# Reading an antibody interface, one side chain at a time

The target was nucleoside 2-deoxyribosyltransferase: MSKIFIICPVRNASEESNAYIRGYVERLEERGHKVHWPMRDTKQDDPTGGLMVCRDNFEAILAADEVHIFWDPESRGSRFDGGMLFALLRLGYRKKIVFINDVRPTPGKSFENIFLAIAGGFDLSR

The starting binder was an antibody Fv: VH: EVQLVESGGGLVQPGGSLRLSCAASGFTFRIYNMNWVRQAPGKGLEWVGQIKIKLDNYTTHYAESVKGRFTISRDDSKNSLYLQMNSLKTEDTAVYYCARLEGGDGGSDYWGQGTTVTVSS VL: DIVMTQTPLSLSVTPGQPASISCKSSQSLLSYQGNTRLNWVLQKPGQSPQRLIYEASNLASGVPDRFSGSGSGTDFTLKISRVEAEDVGVYYCMQSLEGTTFGQGTKLEIK

Modelled complex:
């Protein structure tokens, strides 16, 4: 059993991506993992303009053993969650990175390249 | 209960065509990549091809042995997978399976019972 | 196409004894995501195939822990620590990096 946080689109998520991620989460939960899926598990009605969503997601990432990523480069929320994860890894927290979709390297600088390097063994805490 | 039921097999002459169908039930078909796998009499398993989901633009991939002759399609509204086989050869004689093959998430594979294609003069 | 080569093609084992099957791929099966796209599949007599191992070393759900997988890059091994009667069938290694390719199969029989 692992605690798993899902980085994924929420606000502008497509119906197809939501259905795919829901199936993925169900399979993880069937195997006994505890999953935090922000679409389902983070209260999205946030009168603070998003402050409480980000705080709640941070606490869920902090508690997680693994972070599984459905990467959508158009998702602003995913980039923010990625930044919070990066900060925790830089501070020495241990999180296993798993990709849900096919994430490929890009030319130049990108979050894709950063998280592929970390998944490949780059120790961000040093 | 996950079910995959193939149909459309039969006897066909070399150079002929045949269309196989697979009816899926018991799962959300549109979120799974789907595969065709065949097994010639007395031989091992041979992957034929795959069609990806709408999220991946329904991209298809084929084994070299069938590329250009076989076409995989799907209809998510009917929970159905199809294999169009053209320019059939005697080497295409096999039991053809419809399969949901999971990648690295540890889920179960699901296979149909197969439909027999015989290509002979 | 990625070629998968299994050895041996046939294996006869006394119950309770270990068994080992080797699989070699024509190219590395390591994906960009750092996953090794190698699987082991068992087809028991008269049955549809079932997955035993995914990502080279992970047991599929419901598979006994007497099965284990190892290897990386191009060389992989399936081991059964103590063969049982229900383990008979044909074992395939299967790559899922570029399309899918099966090995020739290894028929496991009980002596």
């Amino acid at each position: 059993m692992s605690k798993i946080f899902i980085i994924c689109p929420v606000r502008n998520a497509s119906e197809e991506s939501n259905a795919y991620i829901r199936g993925y989460v169900e399979r993880l939960e069937e195997r006994g993992h505890k999953v935090h899926w922000p679409m389902r598990d983070t209260k999205q009605d946030d009168p603070t303009g998003g402050l409480m969503v980000c705080r709640d997601n941070f606490e869920a990432i902090l508690a997680a053993d693994e972070v599984h990523i459905f990467w959508d480069p158009e998702s602003r929320g995913s980039r923010f969650d990625g930044g919070m994860l990066f900060a925790l890894l830089r501070l020495g927290y241990r999180k296993k990175i798993v990709f849900i979709n096919d994430v490929r390297p890009t030319p130049g600088k990108s979050f894709e390249n950063i998280f592929l390097a970390i998944a490949g063994g780059f120790d961000l805490s040093r | 209960e996950v079910q995959l039921v193939e149909s459309g097999g039969g006897l066909v002459q070399p150079g002929g065509s045949l269309r196989l169908s697979c009816a899926a039930s018991g799962f959300t078909f549109r979120i799974y990549n789907m595969n065709w796998v065949r097994q010639a009499p007395g031989k091992g398993l041979e992957w034929v091809g795959q069609i990806k989901i709408k999220l991946d633009n329904y991209t298809t991939h084929y084994a070299e042995s069938v590329k250009g002759r076989f076409t995989i399609s799907r209809d998510d509204s009917k929970n159905s997978l199809y294999l169009q086989m053209n320019s059939l050869k005697t080497e295409d004689t096999a039991v053809y399976y419809c399969a949901r093959l999971e990648g690295g998430d540890g889920g179960s594979d699901y296979w149909g019972q197969g439909t027999t294609v015989t290509v002979s003069s | 196409d990625i070629v998968m080569t299994q050895t041996p093609l046939s294996l006869s084992v006394t119950p309770g004894q270990p068994a080992s099957i080797s699989c070699k791929s024509s190219q590395s099966l390591l994906s960009y995501q750092g996953n090794t796209r190698l699987n082991w599949v068992l087809q028991k007599p008269g049955q549809s195939p079932q997955r035993l191992i995914y990502e080279a070393s992970n047991l599929a759900s419901g598979v006994p822990d007497r099965f284990s997988g190892s290897g990386s890059g191009t060389d992989f091994t399936l081991k059964i620590s103590r063969v049982e009667a229900e383990d008979v069938g044909v074992y395939y290694c299967m790559q899922s990096l570029e399309g899918t390719t099966f090995g020739q199969g290894t028929k496991l029989e009980i002596k």

The site combined a helical face, running from Glu16 through Tyr20 to Arg27 and Arg31, with a strand and loop spanning Phe99 to Pro105. The heavy chain started on the helix and the light chain on the strand and loop. Binder residues carry the prefix H: or L:, target residues carry none, and numbering is sequential along each chain.

All structures and outcomes here were computed predictions, not measurements. Each round mutated the best design so far, the parent, and was judged against it.

## The heavy-chain loops on the helix

Round 1 paired H:Arg30Asn with H:Ile53Tyr. In CDR-H1, the arginine had formed a salt bridge with Glu15, while in CDR-H2 the isoleucine had rested against Tyr20. The pair was predicted to be strongly deleterious, and no reliable complex emerged. Lost charge pairing or crowding near Tyr20 could have been responsible.

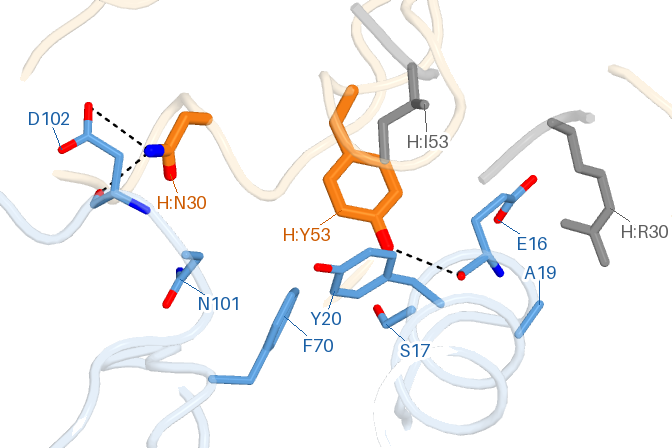
H:Arg30Asn and H:Ile53Tyr near Glu16, Ala19 and Tyr20, with old side chains in gray, new ones in orange and target residues in blue. Only one of the repeated predictions is pictured each time, with dashes for its possible hydrogen bonds; the text goes by what most predictions agree on, which may be fewer bonds.

Round 2 tried H:Asn33Arg at a CDR-H1 position with no consistent target contact. It scored below the parent. The arginine's placement was uncertain, leaving no contacts to explain why.

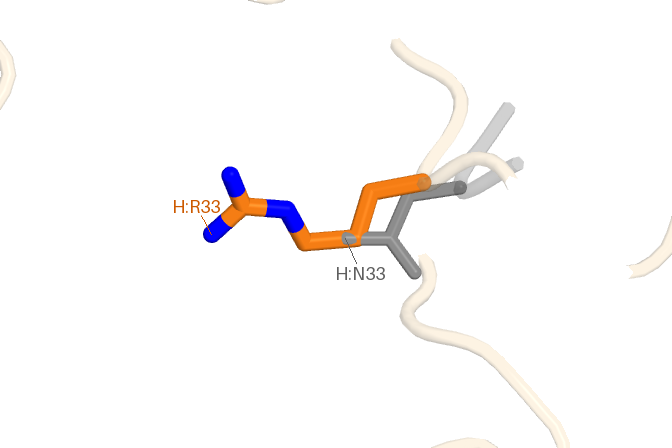
H:Asn33Arg, with no target residue near enough to draw.

Round 3 made H:Asp105Val in CDR-H3. The aspartate had leaned on Arg27, formed a salt bridge with it and made a backbone hydrogen bond to Arg31. The mutation was predicted to be damaging. No dependable pose resulted, but valine cannot pair with a charge, and this parent probably relied on that pairing.

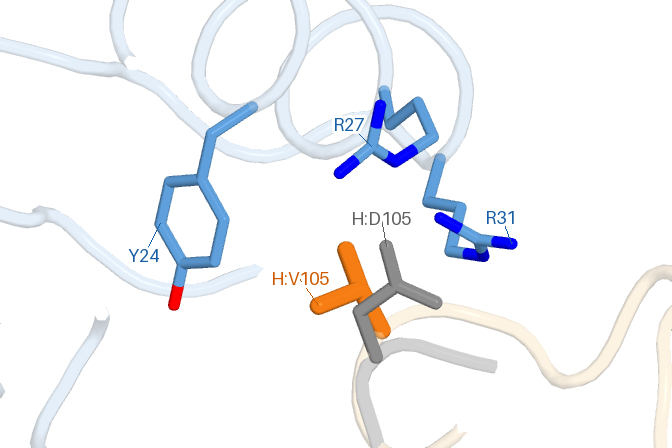
H:Asp105Val beside Tyr24, Arg27 and Arg31.

In round 4, H:Arg30Thr replaced the salt-bridge partner of Glu15. It was predicted to be deleterious. The geometry was unresolved, though a short, neutral threonine would presumably forfeit the attraction to the glutamate.

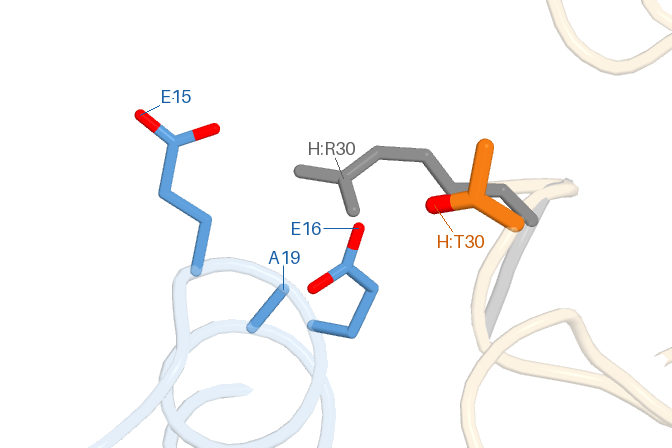
H:Arg30Thr with Glu15, Glu16 and Ala19.

Round 5 combined H:Asn33Arg with H:Gly103Pro in CDR-H3. Neither original residue had touched the target consistently. The variant scored far above the parent and replaced it.

H:Arg33 now hydrogen-bonded to Tyr20, H:Pro103 lay against that tyrosine, and H:Gly104 added a backbone hydrogen bond to it. H:Glu102 gained salt bridges with Arg27 and Arg31, while H:Asp105 lost its bridge to Arg27 and its backbone bond to Arg31. Since the arginine alone had scored lower, the proline made the difference, perhaps by stiffening the loop in a shape that suited the helix. Whether it needed the arginine was untested.

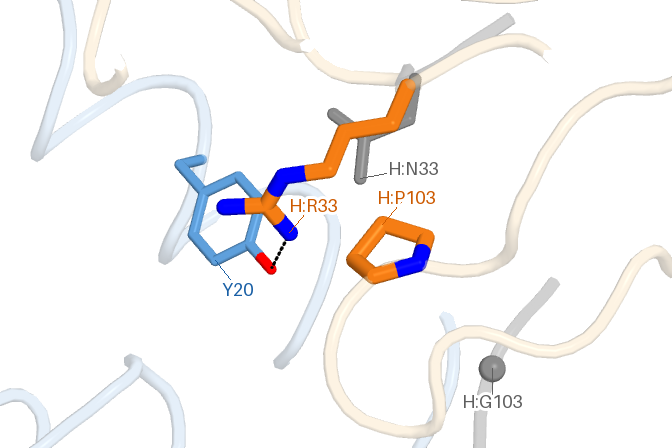
H:Asn33Arg and H:Gly103Pro at Tyr20, with the old binder superimposed on the new pose.

## CDR-L1 on the strand and loop

Round 6 introduced L:Gln33Asn. In this parent, the glutamine touched Phe99 and hydrogen-bonded to Asp102 and the backbone of Val103. The change was predicted to be neutral, and the parent was retained. The shorter amide kept the Phe99 and Val103 contacts, suggesting that the bond to Asp102 mattered little.

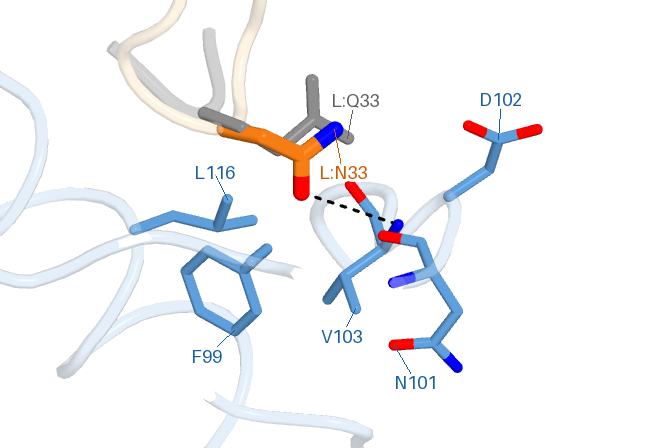
L:Gln33Asn near Phe99, Asp102 and Val103.

## Along the helix, from Glu16 to Arg31

Round 7 made H:Leu55Asn in CDR-H2, where the leucine nestled among Glu16, Ser17, Tyr20 and Phe70. It was predicted to be severely damaging, and the binder could not be placed with confidence. Asparagine is close to leucine in size but polar, so it probably suited the aromatic surfaces poorly.

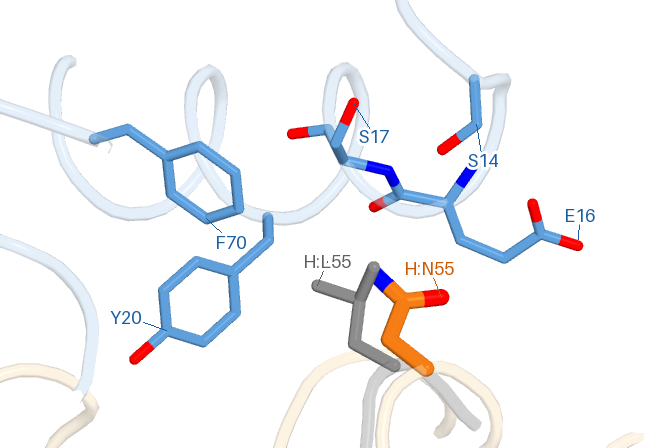
H:Leu55Asn overlaid on the parent's pose, near Glu16, Ser17, Tyr20 and Phe70.

Round 8 changed the same leucine with H:Leu55Phe and added H:Pro103Tyr, replacing the proline that lay against Tyr20. This variant scored far below the parent and gave no trustworthy structure. Either aromatic ring may have been too bulky, or the loop may have needed its proline.

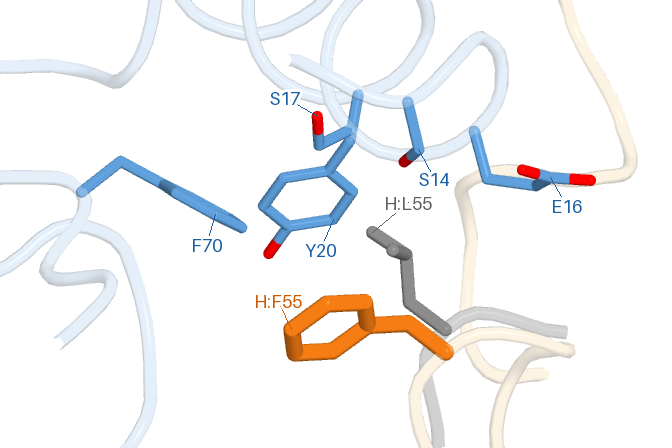
H:Leu55Phe overlaid on the parent's pose, beside Tyr20 and Phe70.

Round 9 brought H:Lys54Asn and H:Glu102Gln together. The lysine had packed and paired charges with Glu16, while the glutamate had touched Arg27 and bridged to both Arg27 and Arg31. The combination was predicted to be strongly deleterious. Its pose was uncertain, but losing salt bridges at both ends of the helical face was a plausible cause.

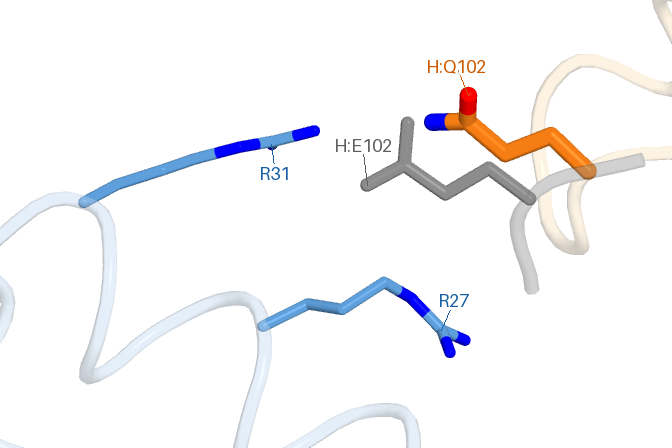
H:Glu102Gln with Arg27 and Arg31.

Round 10 changed only the partner of those two arginines, through H:Glu102Tyr. It scored far below the parent, without a settled pose. Tyrosine, like glutamine, lacks a negative charge, so both rounds were consistent with a need for an acid here.

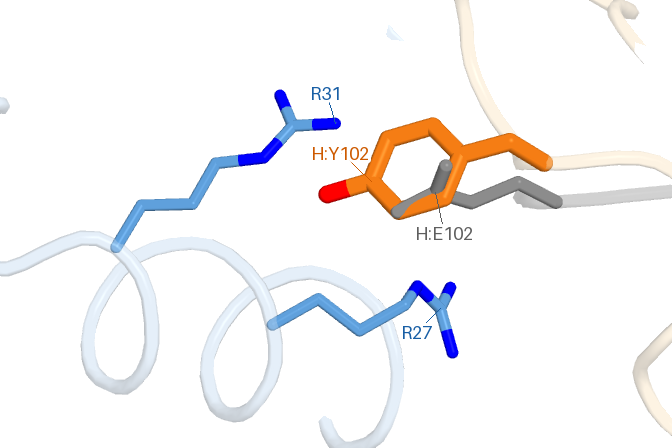
H:Glu102Tyr with Arg27 and Arg31.

Round 11 turned to the light-chain framework with L:Tyr54Lys. The tyrosine had rested against Arg31 and hydrogen-bonded to it. The swap was predicted to be highly damaging. Lysine put a positive charge near Arg31, likely trading favorable contacts for repulsion, even though L:Arg51 no longer sat close to that arginine.

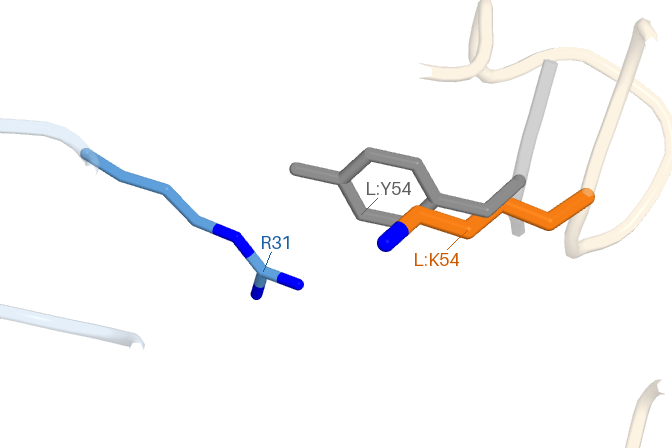
L:Tyr54Lys next to Arg31.

In round 12, H:Pro103Leu replaced the proline on Tyr20. The variant scored far below the parent. Leucine made no lasting contact, H:Gly104 lost its bond to Tyr20, and H:Glu102 lost its bridge to Arg31. Meanwhile, H:Tyr32 and H:Asp105 recovered contacts seen in the starting design. This partial reversion suggested that proline's backbone constraint mattered more than its hydrophobicity.

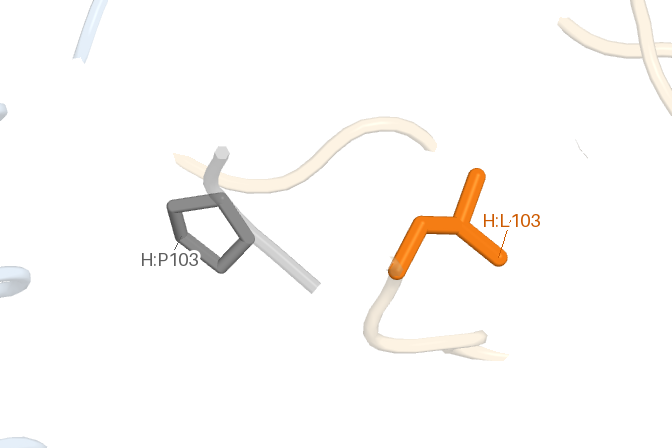
H:Pro103Leu, with the old binder superimposed on the new pose and no target residue near enough to draw.

Round 13 coupled H:Ile31Phe with H:Leu55Gln. The CDR-H1 isoleucine had covered Ala19 and Tyr20, and the leucine had sat between the helix and Phe70. Together they were predicted to be severely deleterious, with no reliable pose. A polar residue at H:55 echoed round 7, so the phenylalanine's own effect remained unknown.

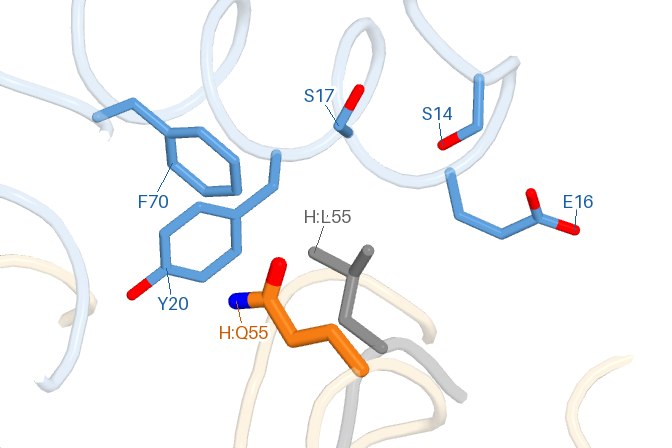
H:Leu55Gln overlaid on the parent's pose, near Ser17, Tyr20 and Phe70.

Round 14 repeated H:Asp105Val, this time in a parent where the aspartate's contact was a salt bridge with Arg31. It was predicted to be beneficial and was carried forward. Valine made no steady contact itself, but H:Pro103 gained packing against Tyr24. The reversal from round 3 probably reflected context: with H:Glu102 now serving both arginines, the aspartate may have become dispensable.

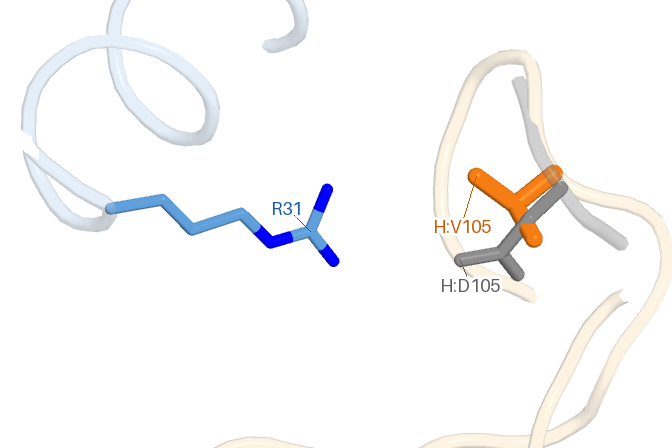
H:Asp105Val near Arg31.

## Between the helix and the strand

Round 15 tested H:Gly104Phe, where the glycine backbone hydrogen-bonded to Tyr20. It scored far below the parent. The ring reached Ile100, Asn101 and Asp102, but the bonds to Tyr20 from this position and H:Arg33 disappeared. H:Pro103 also left Tyr24, and L:Gln33 lost its bond to Asp102. The added bulk apparently disrupted more than it contributed.

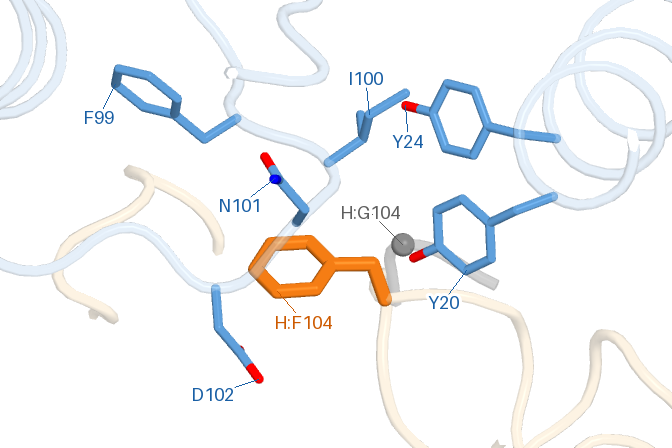
H:Gly104Phe among Tyr20, Tyr24, Ile100, Asn101 and Asp102.

Round 16 made L:Gln33Trp. The glutamine had touched Phe99 and Leu116 while hydrogen-bonding to Asp102 and the Val103 backbone. The mutation was predicted to be strongly damaging, and the complex was poorly defined. Given that asparagine had been tolerated, the position seemed to suit a modest amide better than a large ring.

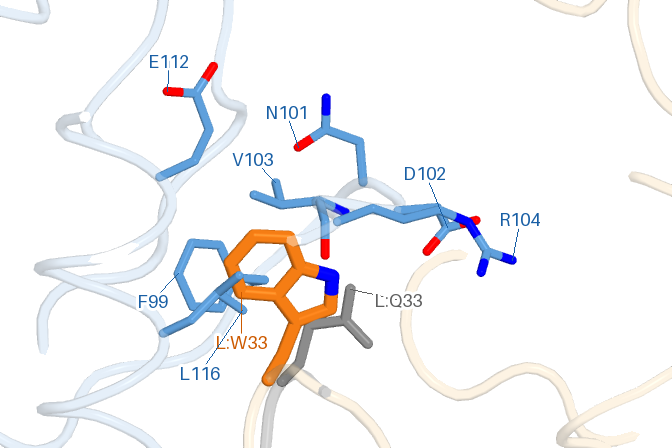
L:Gln33Trp overlaid on the parent's pose, near Phe99, Asp102, Val103 and Leu116.

Round 17 introduced L:Asn35Arg at a CDR-L1 position without a regular target partner. It was predicted to be advantageous, and the variant became the parent. The arginine lay against Tyr24 and Val98 and hydrogen-bonded to Tyr24 and the Phe99 backbone. Its length likely let it span a gap that asparagine could not.

Elsewhere, H:Arg33 and H:Lys52 gained salt bridges with Asp102, which may also have helped, although H:Asp56 came near that same negative charge. In exchange, H:Arg33 lost its bond to Tyr20, H:Pro103 its contact with Tyr24, and L:Gln33 its bond to Asp102.

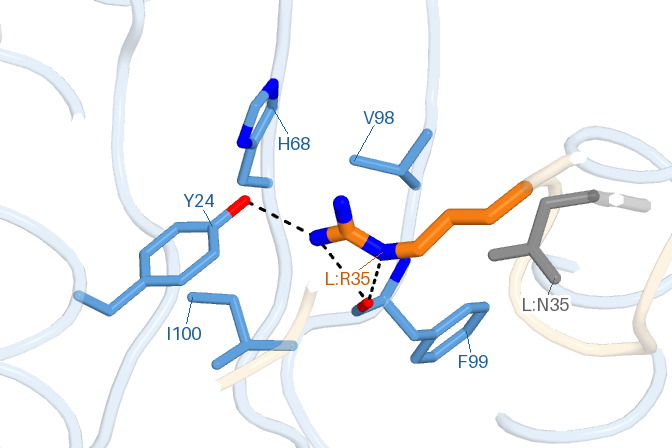
L:Asn35Arg with Tyr24, Val98 and Phe99.

## The whole interface

The best design carried H:Asn33Arg, H:Gly103Pro, H:Asp105Val and L:Asn35Arg. It scored far above the start, with a confidently predicted interface.

Its sequence was: VH: EVQLVESGGGLVQPGGSLRLSCAASGFTFRIYRMNWVRQAPGKGLEWVGQIKIKLDNYTTHYAESVKGRFTISRDDSKNSLYLQMNSLKTEDTAVYYCARLEPGVGGSDYWGQGTTVTVSS VL: DIVMTQTPLSLSVTPGQPASISCKSSQSLLSYQGRTRLNWVLQKPGQSPQRLIYEASNLASGVPDRFSGSGSGTDFTLKISRVEAEDVGVYYCMQSLEGTTFGQGTKLEIK

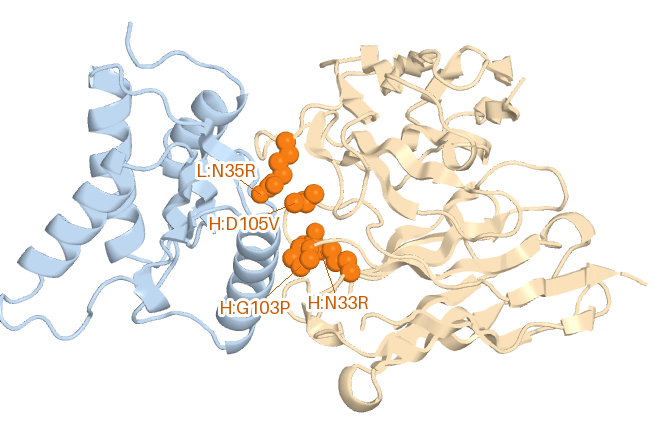
The final complex, with the target in pale blue, the binder in pale orange and side chains that differ from the start as orange spheres.

The predictions favored nonpolar packing around Tyr20, supplied by H:Ile31, H:Ile53, H:Leu55 and H:Pro103, with glycine at H:104 adding a backbone hydrogen bond. Single mutations supported the leucine, proline and glycine, whereas the isoleucines were changed only alongside other residues.

Around that center, they favored complementary charges: H:Glu102 facing Arg27 and Arg31, H:Asp109 facing Arg27, H:Lys54 facing Glu16, and H:Arg33 and H:Lys52 facing Asp102. On the light chain, they preferred tyrosine at L:54 against Arg31, an amide at L:33 for the Val103 backbone, and a long arginine at L:35 linking helix and strand.

The predictions argued against polar residues at H:55, losing the acid at H:102 or the proline at H:103, large rings at H:104 or L:33, and a positive charge at L:54. Some preferences depended on the neighbors: valine at H:105 was favored only once H:Glu102 had paired with the target's arginines.